Editing a nanobody against an alphaproteobacterial lipoprotein

The target was a lipoprotein from Alphaproteobacteria, possibly just one domain of it: MEIAMKPYAAIALFTALSIIAGCAPSQERFLAAREVLRGSEKARQYALSACVKKLSSAKDLKAGAILMDTSEKRAPRLACSRIVEAIRSRRLQYSDLVKLEQGRITPEMVKMIQGR

The starting nanobody, numbered sequentially like the target: DVQLVESGGGLVQAGGSLGLSCAASGTISRIIVMGWYRQAPGKQREMVATSILGVLTKYADSAKGRFTISRDNAKNTVYLQMNSLKPEDTAVYYCNYLIITRSGDINEYWGQGTQVTVSS

Folding the sequences together gives this model.
């Protein structure tokens, strides 16, 4: 079933893909994405699927696999599920995305990706 | 706990080279990230280069081709070799470590900063 609010679904998808690429979306777009993910299981599943597709084609999966103590084959889905859940649950804040865009990895980001 | 000691800053003419080093000592179980950042007057601190778990290296676009990050794991030391320096590289340079301590905590540490000045 296609999501009736196509523009909101596109915002949530673009925001999720920007975060994976290490880019900070606007704060408005990030907060909108969070609300879409909080309100719709279908949006969560769509964002998860898109995230997995993007990360599965990434060149540098080894660091993430090491941090998550998993294989490079399993790392994309595990990382994506944790990222989508962190956005939905407000664990991942906009300030974290700004730091990530600046190339900075924080202790909370490591704990989040490790499932801690 | 963990202490960082930076060295290698100074004054250099445009086109010249400079090497920075930053040694971590203390109760370290694992180093996740070793990195270099810089901050010019009136600007935000920006990443220059990072080494993640020794398997992933990232550079700012402004540093690619001119700067090289390297590490000596036996000494827990990160280096930044800066070649073909430009006046725009003038900044305070900071090392940054993300470390799992012996207690299992994940902590971030910053050096005190070292001034790099590139004269025209």
């Amino acid at each position: 079933m296609e999501i009736a609010m196509k523009p909101y679904a596109a915002i949530a998808l673009f925001t999720a893909l920007s975060i994976i690429a290490g880019c900070a979306p606007s704060q408005e777009r990030f907060l909108a994405a969070r609300e879409v993910l909080r309100g719709s299981e279908k949006a969560r599943q769509y964002a998860l699927s898109a995230c997995v597709k993007k990360l599965s084609s990434a060149k540098d999966l080894k660091a993430g696999a090491i941090l998550m103590d998993t294989s490079e084959k399993r790392a994309p889905r595990l990382a994506c599920s944790r990222i989508v859940e962190a956005i939905r649950s407000r664990r991942l804040q906009y300030s974290d995305l700004v730091k990530l865009e600046q190339g900075r990895i924080t202790p909370e980001m490591v704990k989040m990706i490790q499932g801690r | 706990d963990v202490q960082l000691v930076e060295s290698g800053g100074g004054l250099v003419q445009a086109g010249g080279s400079l090497g920075l080093s930053c040694a971590a000592s203390g109760t370290i179980s694992r180093i996740i990230v070793m990195g270099w950042y810089r901050q010019a007057p009136g600007k935000q601190r920006e990443m220059v280069a990072t080494s993640i778990l020794g398997v992933l290296t990232k550079y700012a676009d402004s540093a690619k081709g001119r700067f090289t990050i390297s590490r000596d794991n036996a000494k827990n030391t990160v280096y930044l070799q800066m070649n073909s320096l430009k006046p725009e590289d003038t900044a305070v340079y900071y090392c940054n470590y993300l470390i799992i301590t012996r207690s299992g905590d994940i902590n971030e540490y910053w050096g005190q900063g070292t001034q790099v000045t590139v004269s025209s």

All structures and changes in binding described here were predicted by computer, and none was measured in the lab.

The first mutant combined I32R in CDR1 with L53F in CDR2. Binder I32 had rested against target L67 and V110, and binder L53 against target A63, I66 and L67. Predicted binding was weaker than that of the starting design. The nanobody docked differently, with the arginine finding no stable partner and the phenylalanine keeping only target A63 and L67. A charge probably suited this greasy patch poorly, though either edit could have been responsible.

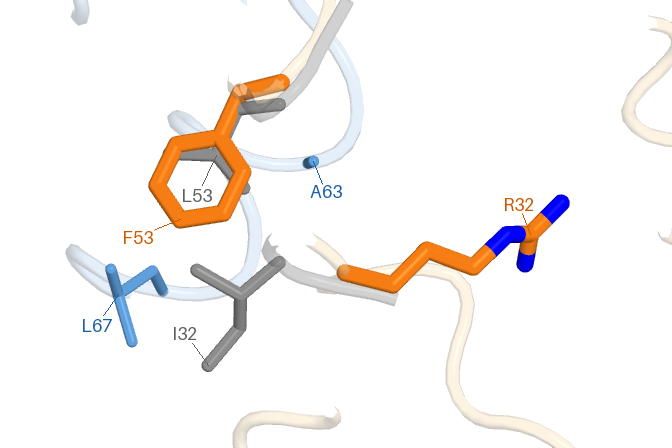
I32R and L53F near target A63 and L67, with the old binder laid onto the new pose, old side chains in gray, new ones in orange and target residues in blue. Only one of the repeated predictions is pictured each time, with dashes for its possible hydrogen bonds; the text goes by what most predictions agree on, which may be fewer bonds.

V33S changed a CDR1 valine that lay against target I105. Against the starting design, it likely won on binding, and it became the running best. The serine made no lasting contact, but the pose shifted. Binder T50 gained a hydrogen bond to the backbone of target G103, binder Y37 moved its hydrogen bond from that backbone to target R104, and binder R30 reached target I66. The smaller side chain may have let the whole face settle more comfortably.

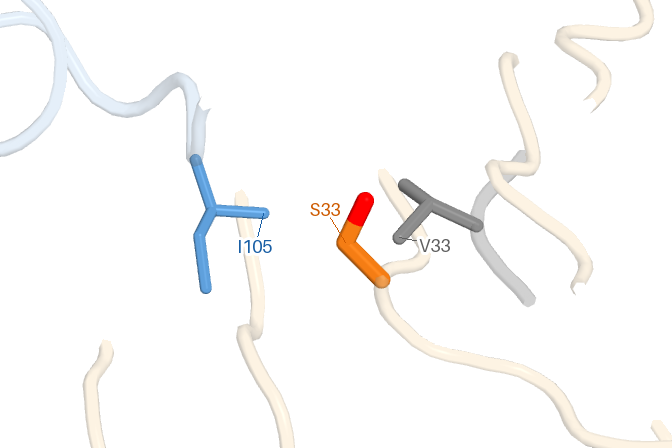
V33S beside target I105.

L56V shortened a CDR2 leucine that, in the new pose, nestled among target A21, G22 and L100. Predicted binding worsened sharply. The valine lay against target D60 instead, and the binder slid, losing the Y37 hydrogen bond and the contacts of its K58 with target E101 and G103. Leucine's reach seemed important for holding this pose.

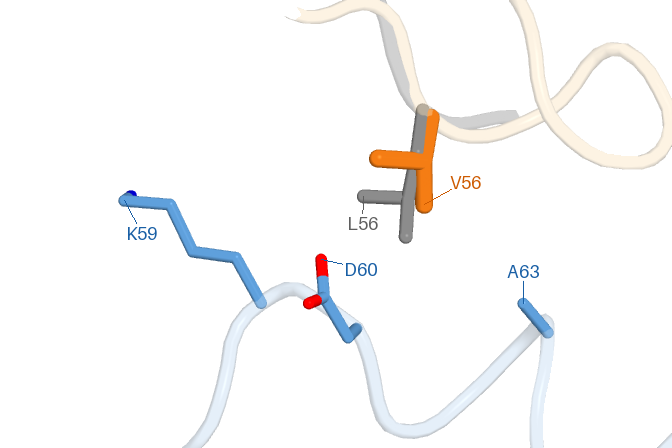
L56V with target K59, D60 and A63, the old binder laid onto the new pose.

R30S in CDR1 came with L98T in CDR3. Binder R30 had lain along target I66 and hydrogen-bonded to the backbone of I66 and L67, while binder L98 only grazed target I105. The result was modelled as a much looser binder than the running best. The serine just brushed target I66, and the threonine had no consistent contact. Both edits removed bulk near hydrophobic surface, and their shares of the loss could not be separated.

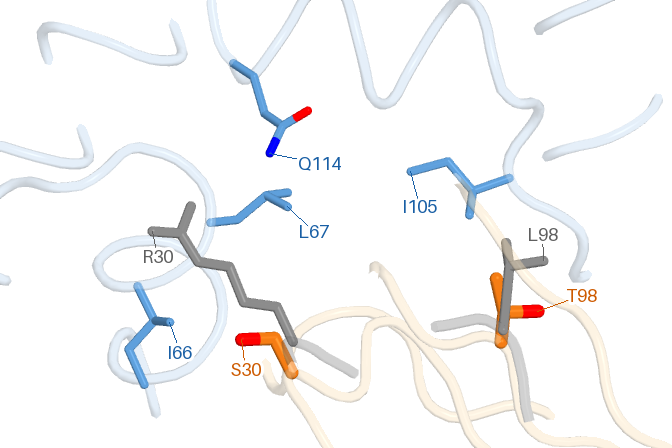
R30S and L98T with target I66, L67, I105 and Q114.

L98M and G104E were both in CDR3, where L98 skimmed target I105 and G104 made a backbone hydrogen bond to target R116. With these edits the binder likely ranked above the running best, and both were carried forward. The methionine touched target I105 and V110 only lightly. The glutamate kept the backbone bond and added a salt bridge to target R116 and a hydrogen bond to target Q114. An acid beside that arginine was the natural explanation, although this mutant alone could not establish it.

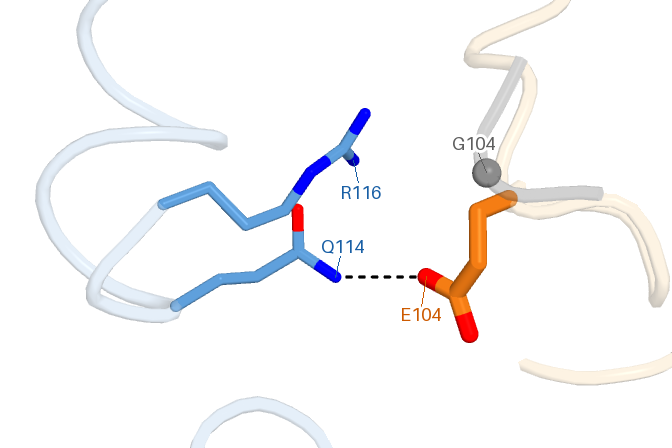
G104E with target Q114 and R116.

L56N put a polar group in place of the leucine lying against target A21, G22 and L100. The complex was likely looser than with the running best. Asparagine made only glancing contact with target I19 through G22 and with L100, and binder E104 lost its bond to target Q114. Taken with the valine, this suggested that the site needed both length and hydrophobicity.

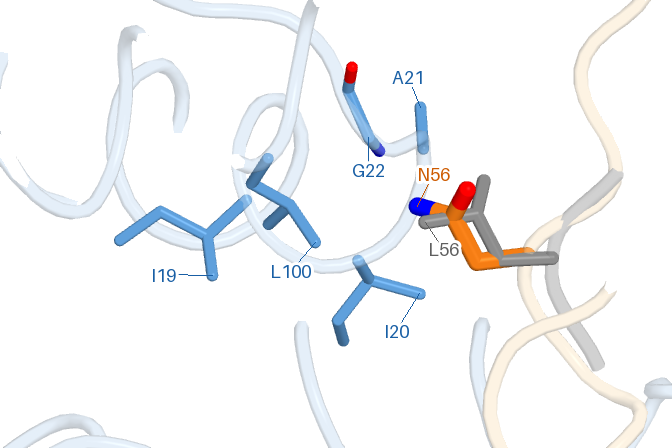
L56N with target I19, I20, A21, G22 and L100.

K58S in CDR2 was paired with I106A in CDR3. Binder K58 had hydrogen-bonded to the backbone of target G22 and stretched along E101 and G103, while binder I106 covered target P107, V110 and K111. Computed binding was far weaker than that of the running best. The serine lost the hydrogen bond, the alanine retained only target V110, and binder L56 came away from target G22 and L100. Trimming two well-seated side chains at once probably gave up too much buried surface.

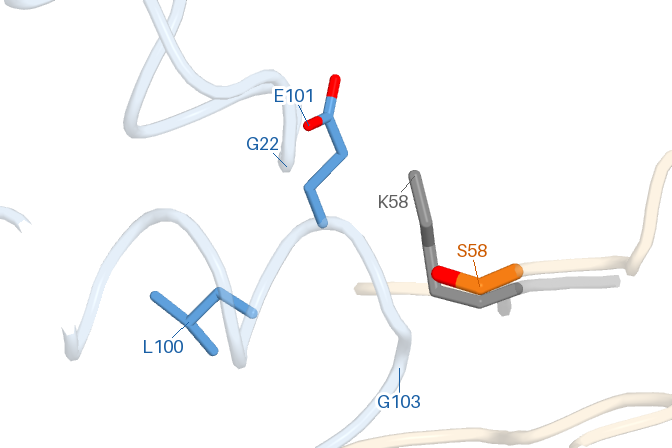
K58S with target G22, L100, E101 and G103.

T50R replaced the CDR2 threonine that sat against target G103 and hydrogen-bonded to its backbone. It likely lost to the running best by a wide margin. The arginine still met target G103 but without the bond, and the hydrogen bonds from binder Y37 to target R104 and from the binder E104 backbone to target R116 also went. A long, charged side chain probably crowded this close approach to the target's loop.

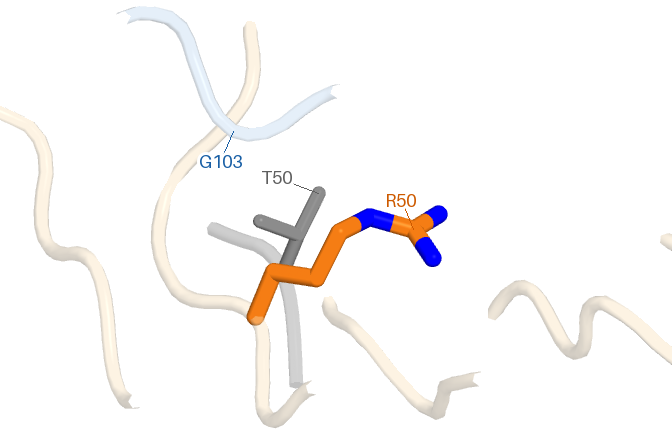
T50R beside target G103.

I52Y and K58S were made together in CDR2, where I52 leaned on target I105 and K58 engaged target G22, E101 and G103. Binding was predicted to worsen. The tyrosine hydrogen-bonded to the backbone of target L100, G103 and R104, and this time the serine kept the bond to target G22. However, binder T50 and the binder E104 backbone lost their hydrogen bonds. The new interactions may have come at the expense of existing ones, though neither edit was tested alone.

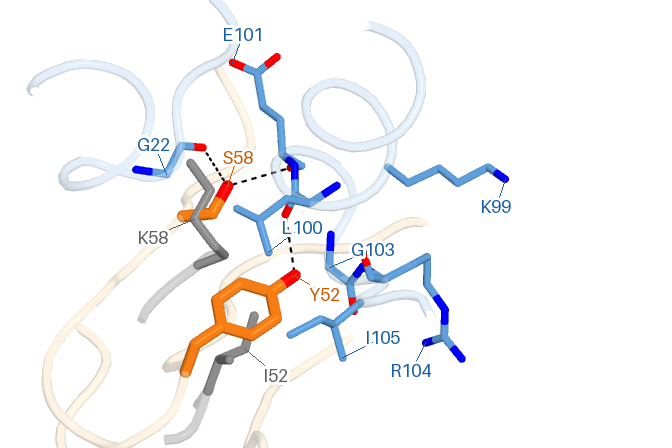
I52Y and K58S with target G22, K99, L100, E101, G103, R104 and I105.

R30F in CDR1 came with G54N in CDR2. The arginine had rested on target I66, and the glycine was in faint contact with target D60. This nanobody was expected to bind as tightly as the running best, which stayed in place. The phenylalanine spread over target A63, I66 and L67, and the asparagine remained peripheral, while binder I100 lost its contacts with target L67, V110 and Q114. Gains and losses may have cancelled, and position 30 did not appear to need a charge.

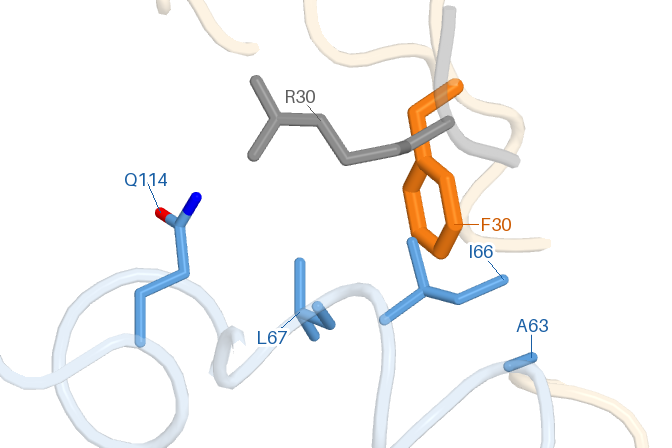
R30F with target A63, I66, L67 and Q114.

V55R in CDR2 was combined with I100W in CDR3. Binder V55 had brushed target A58, D60 and L61, and binder I100 had fitted against target L67, V110 and Q114. The mutant likely ranked far below the running best. No reliable docking emerged, so there were no contacts to explain the loss. Either of the much larger side chains might have obstructed the fit.

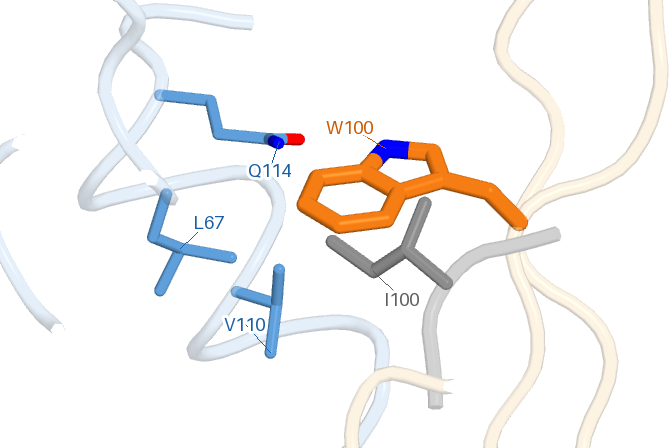
I100W with target L67, V110 and Q114.

L53T and I100G reduced two binder side chains that shared target L67, with L53 also touching target A63 and I100 touching target V110 and Q114. The complex was likely looser than with the running best. The threonine met target I66 and L67, the glycine held nothing, and the pose shifted, breaking the hydrogen bonds of binder Y37 and T50. Less hydrophobic cover around target L67 was a plausible cause.

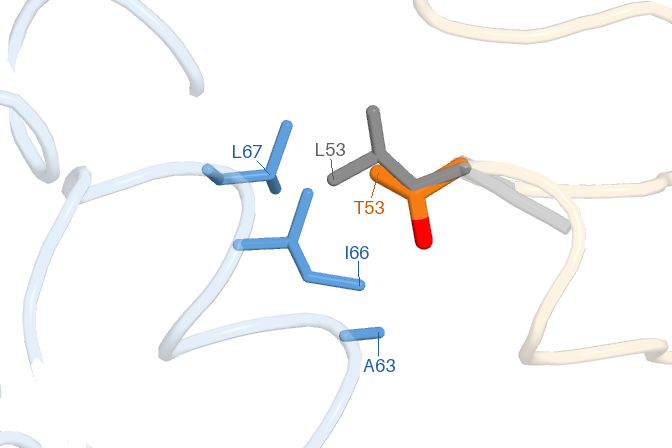
L53T with target A63, I66 and L67, the old binder laid onto the new pose.

L53M alone changed the leucine against target A63 and L67. Predicted binding was on par with that of the running best, and the edit was not kept. Methionine reached target L67, I105 and I113, and its backbone hydrogen-bonded to that of target G64. A flexible hydrophobic chain seemed to serve about as well as leucine.

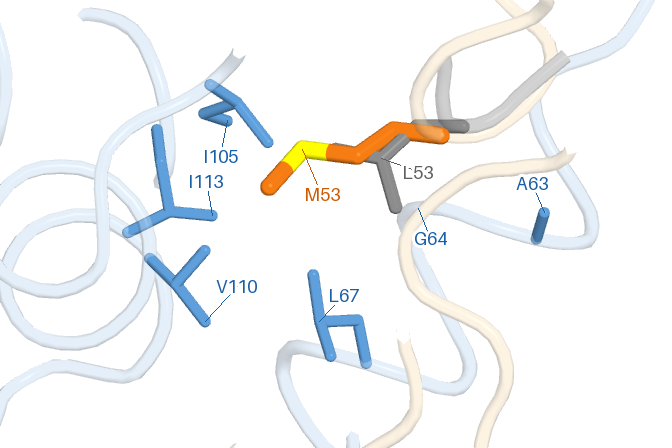
L53M with target A63, G64, L67, I105, V110 and I113.

L56P and I106N altered the binder leucine against target A21, G22 and L100 and the binder isoleucine against target P107, V110 and K111. The pair likely lost heavily on binding. The complex could not be modelled with confidence, leaving no contacts to interpret. Proline may have distorted CDR2, and asparagine would be a poor match for a proline and valine surface.

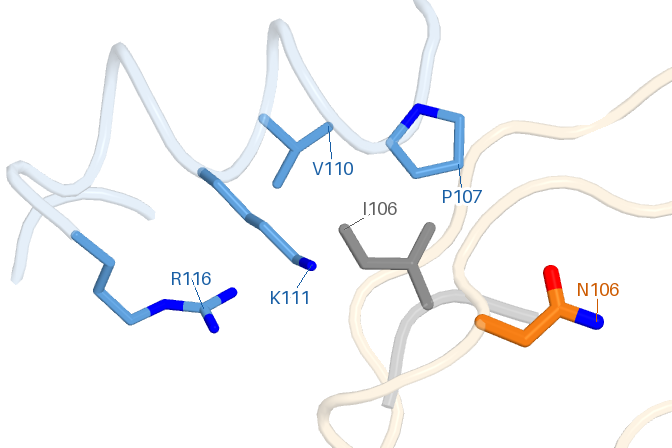
I106N with target P107, V110, K111 and R116.

V55I lengthened the CDR2 valine near target A58, D60 and L61, while I100V shortened the CDR3 isoleucine against target L67, V110 and Q114. Predicted binding improved, and both edits joined the running best. The isoleucine added a light touch on target L55, the valine only skimmed its predecessor's partners, and binder I32 gained contact with target I105. A subtle reseating was possible, but the contacts did not clearly explain the gain or assign it to either edit.

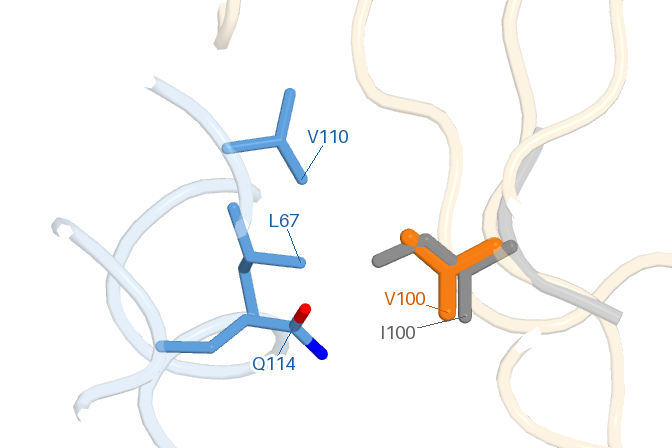
I100V with target L67, V110 and Q114.

M98L restored the original CDR3 leucine where methionine grazed target I105 and V110. The binder was predicted to be as tight as the running best, so methionine stayed. Leucine made the same slight contacts. Since the two looked interchangeable here, G104E probably accounted for the earlier gain from L98M and G104E.

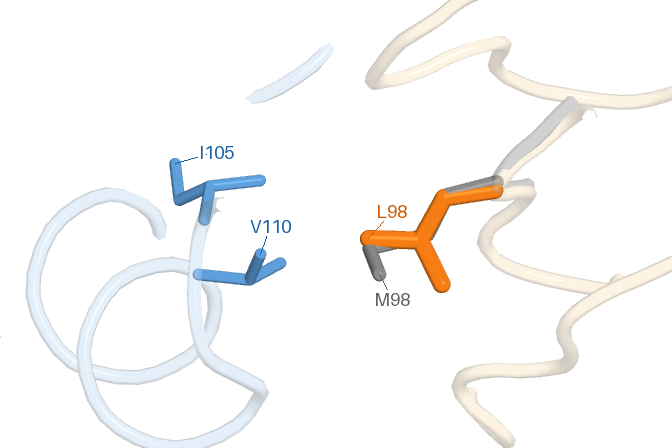
M98L with target I105 and V110.

T50V removed the binder hydroxyl at the position that hydrogen-bonded to the backbone of target G103. The mutant likely ranked alongside the running best and was not adopted. Valine made no such bond and only brushed the glycine. The hydrogen bond therefore seemed dispensable, and the trouble with arginine was more likely its size or charge.

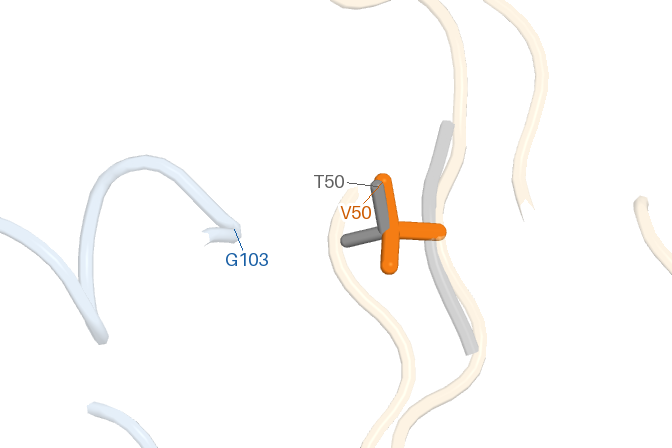
T50V beside target G103.

The best design overall carried V33S, V55I, L98M, I100V and G104E. It was predicted to bind far better than the start, with a confidently modelled interface.

Its sequence was: DVQLVESGGGLVQAGGSLGLSCAASGTISRIISMGWYRQAPGKQREMVATSILGILTKYADSAKGRFTISRDNAKNTVYLQMNSLKPEDTAVYYCNYMIVTRSEDINEYWGQGTQVTVSS

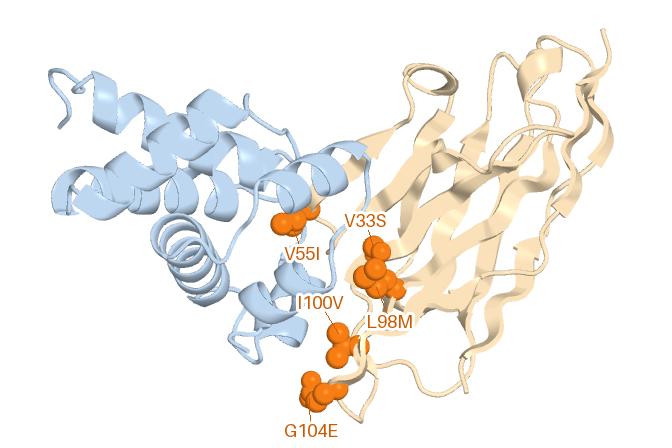
The whole final complex, with the target in pale blue, the binder in pale orange and the side chains that differ from the start as orange spheres.

The predictions favored hydrophobic cover for the target's nonpolar patches: leucine at binder position 56 against target A21, G22 and L100, leucine or methionine at 53 against target L67, and isoleucine at 32, 52 and 106 around target I105, P107 and V110. They favored charged and polar partners around these, with binder E104 meeting target R116 and Q114, binder E108 and Y37 meeting target R104, and binder K58 reaching the target G22 backbone. Serine was preferred to valine at binder position 33, a compact side chain suited 50, and isoleucine at 55 with valine at 100 did well as a pair.

The clearest things to avoid were a shorter or polar residue at binder position 56 and arginine at 50. With less certainty, because those edits came in pairs, the predictions also disfavored a charge at 32, much larger residues at 55 and 100, and cutting back the side chains at 30, 53, 58, 98 or 106 or removing the one at 100.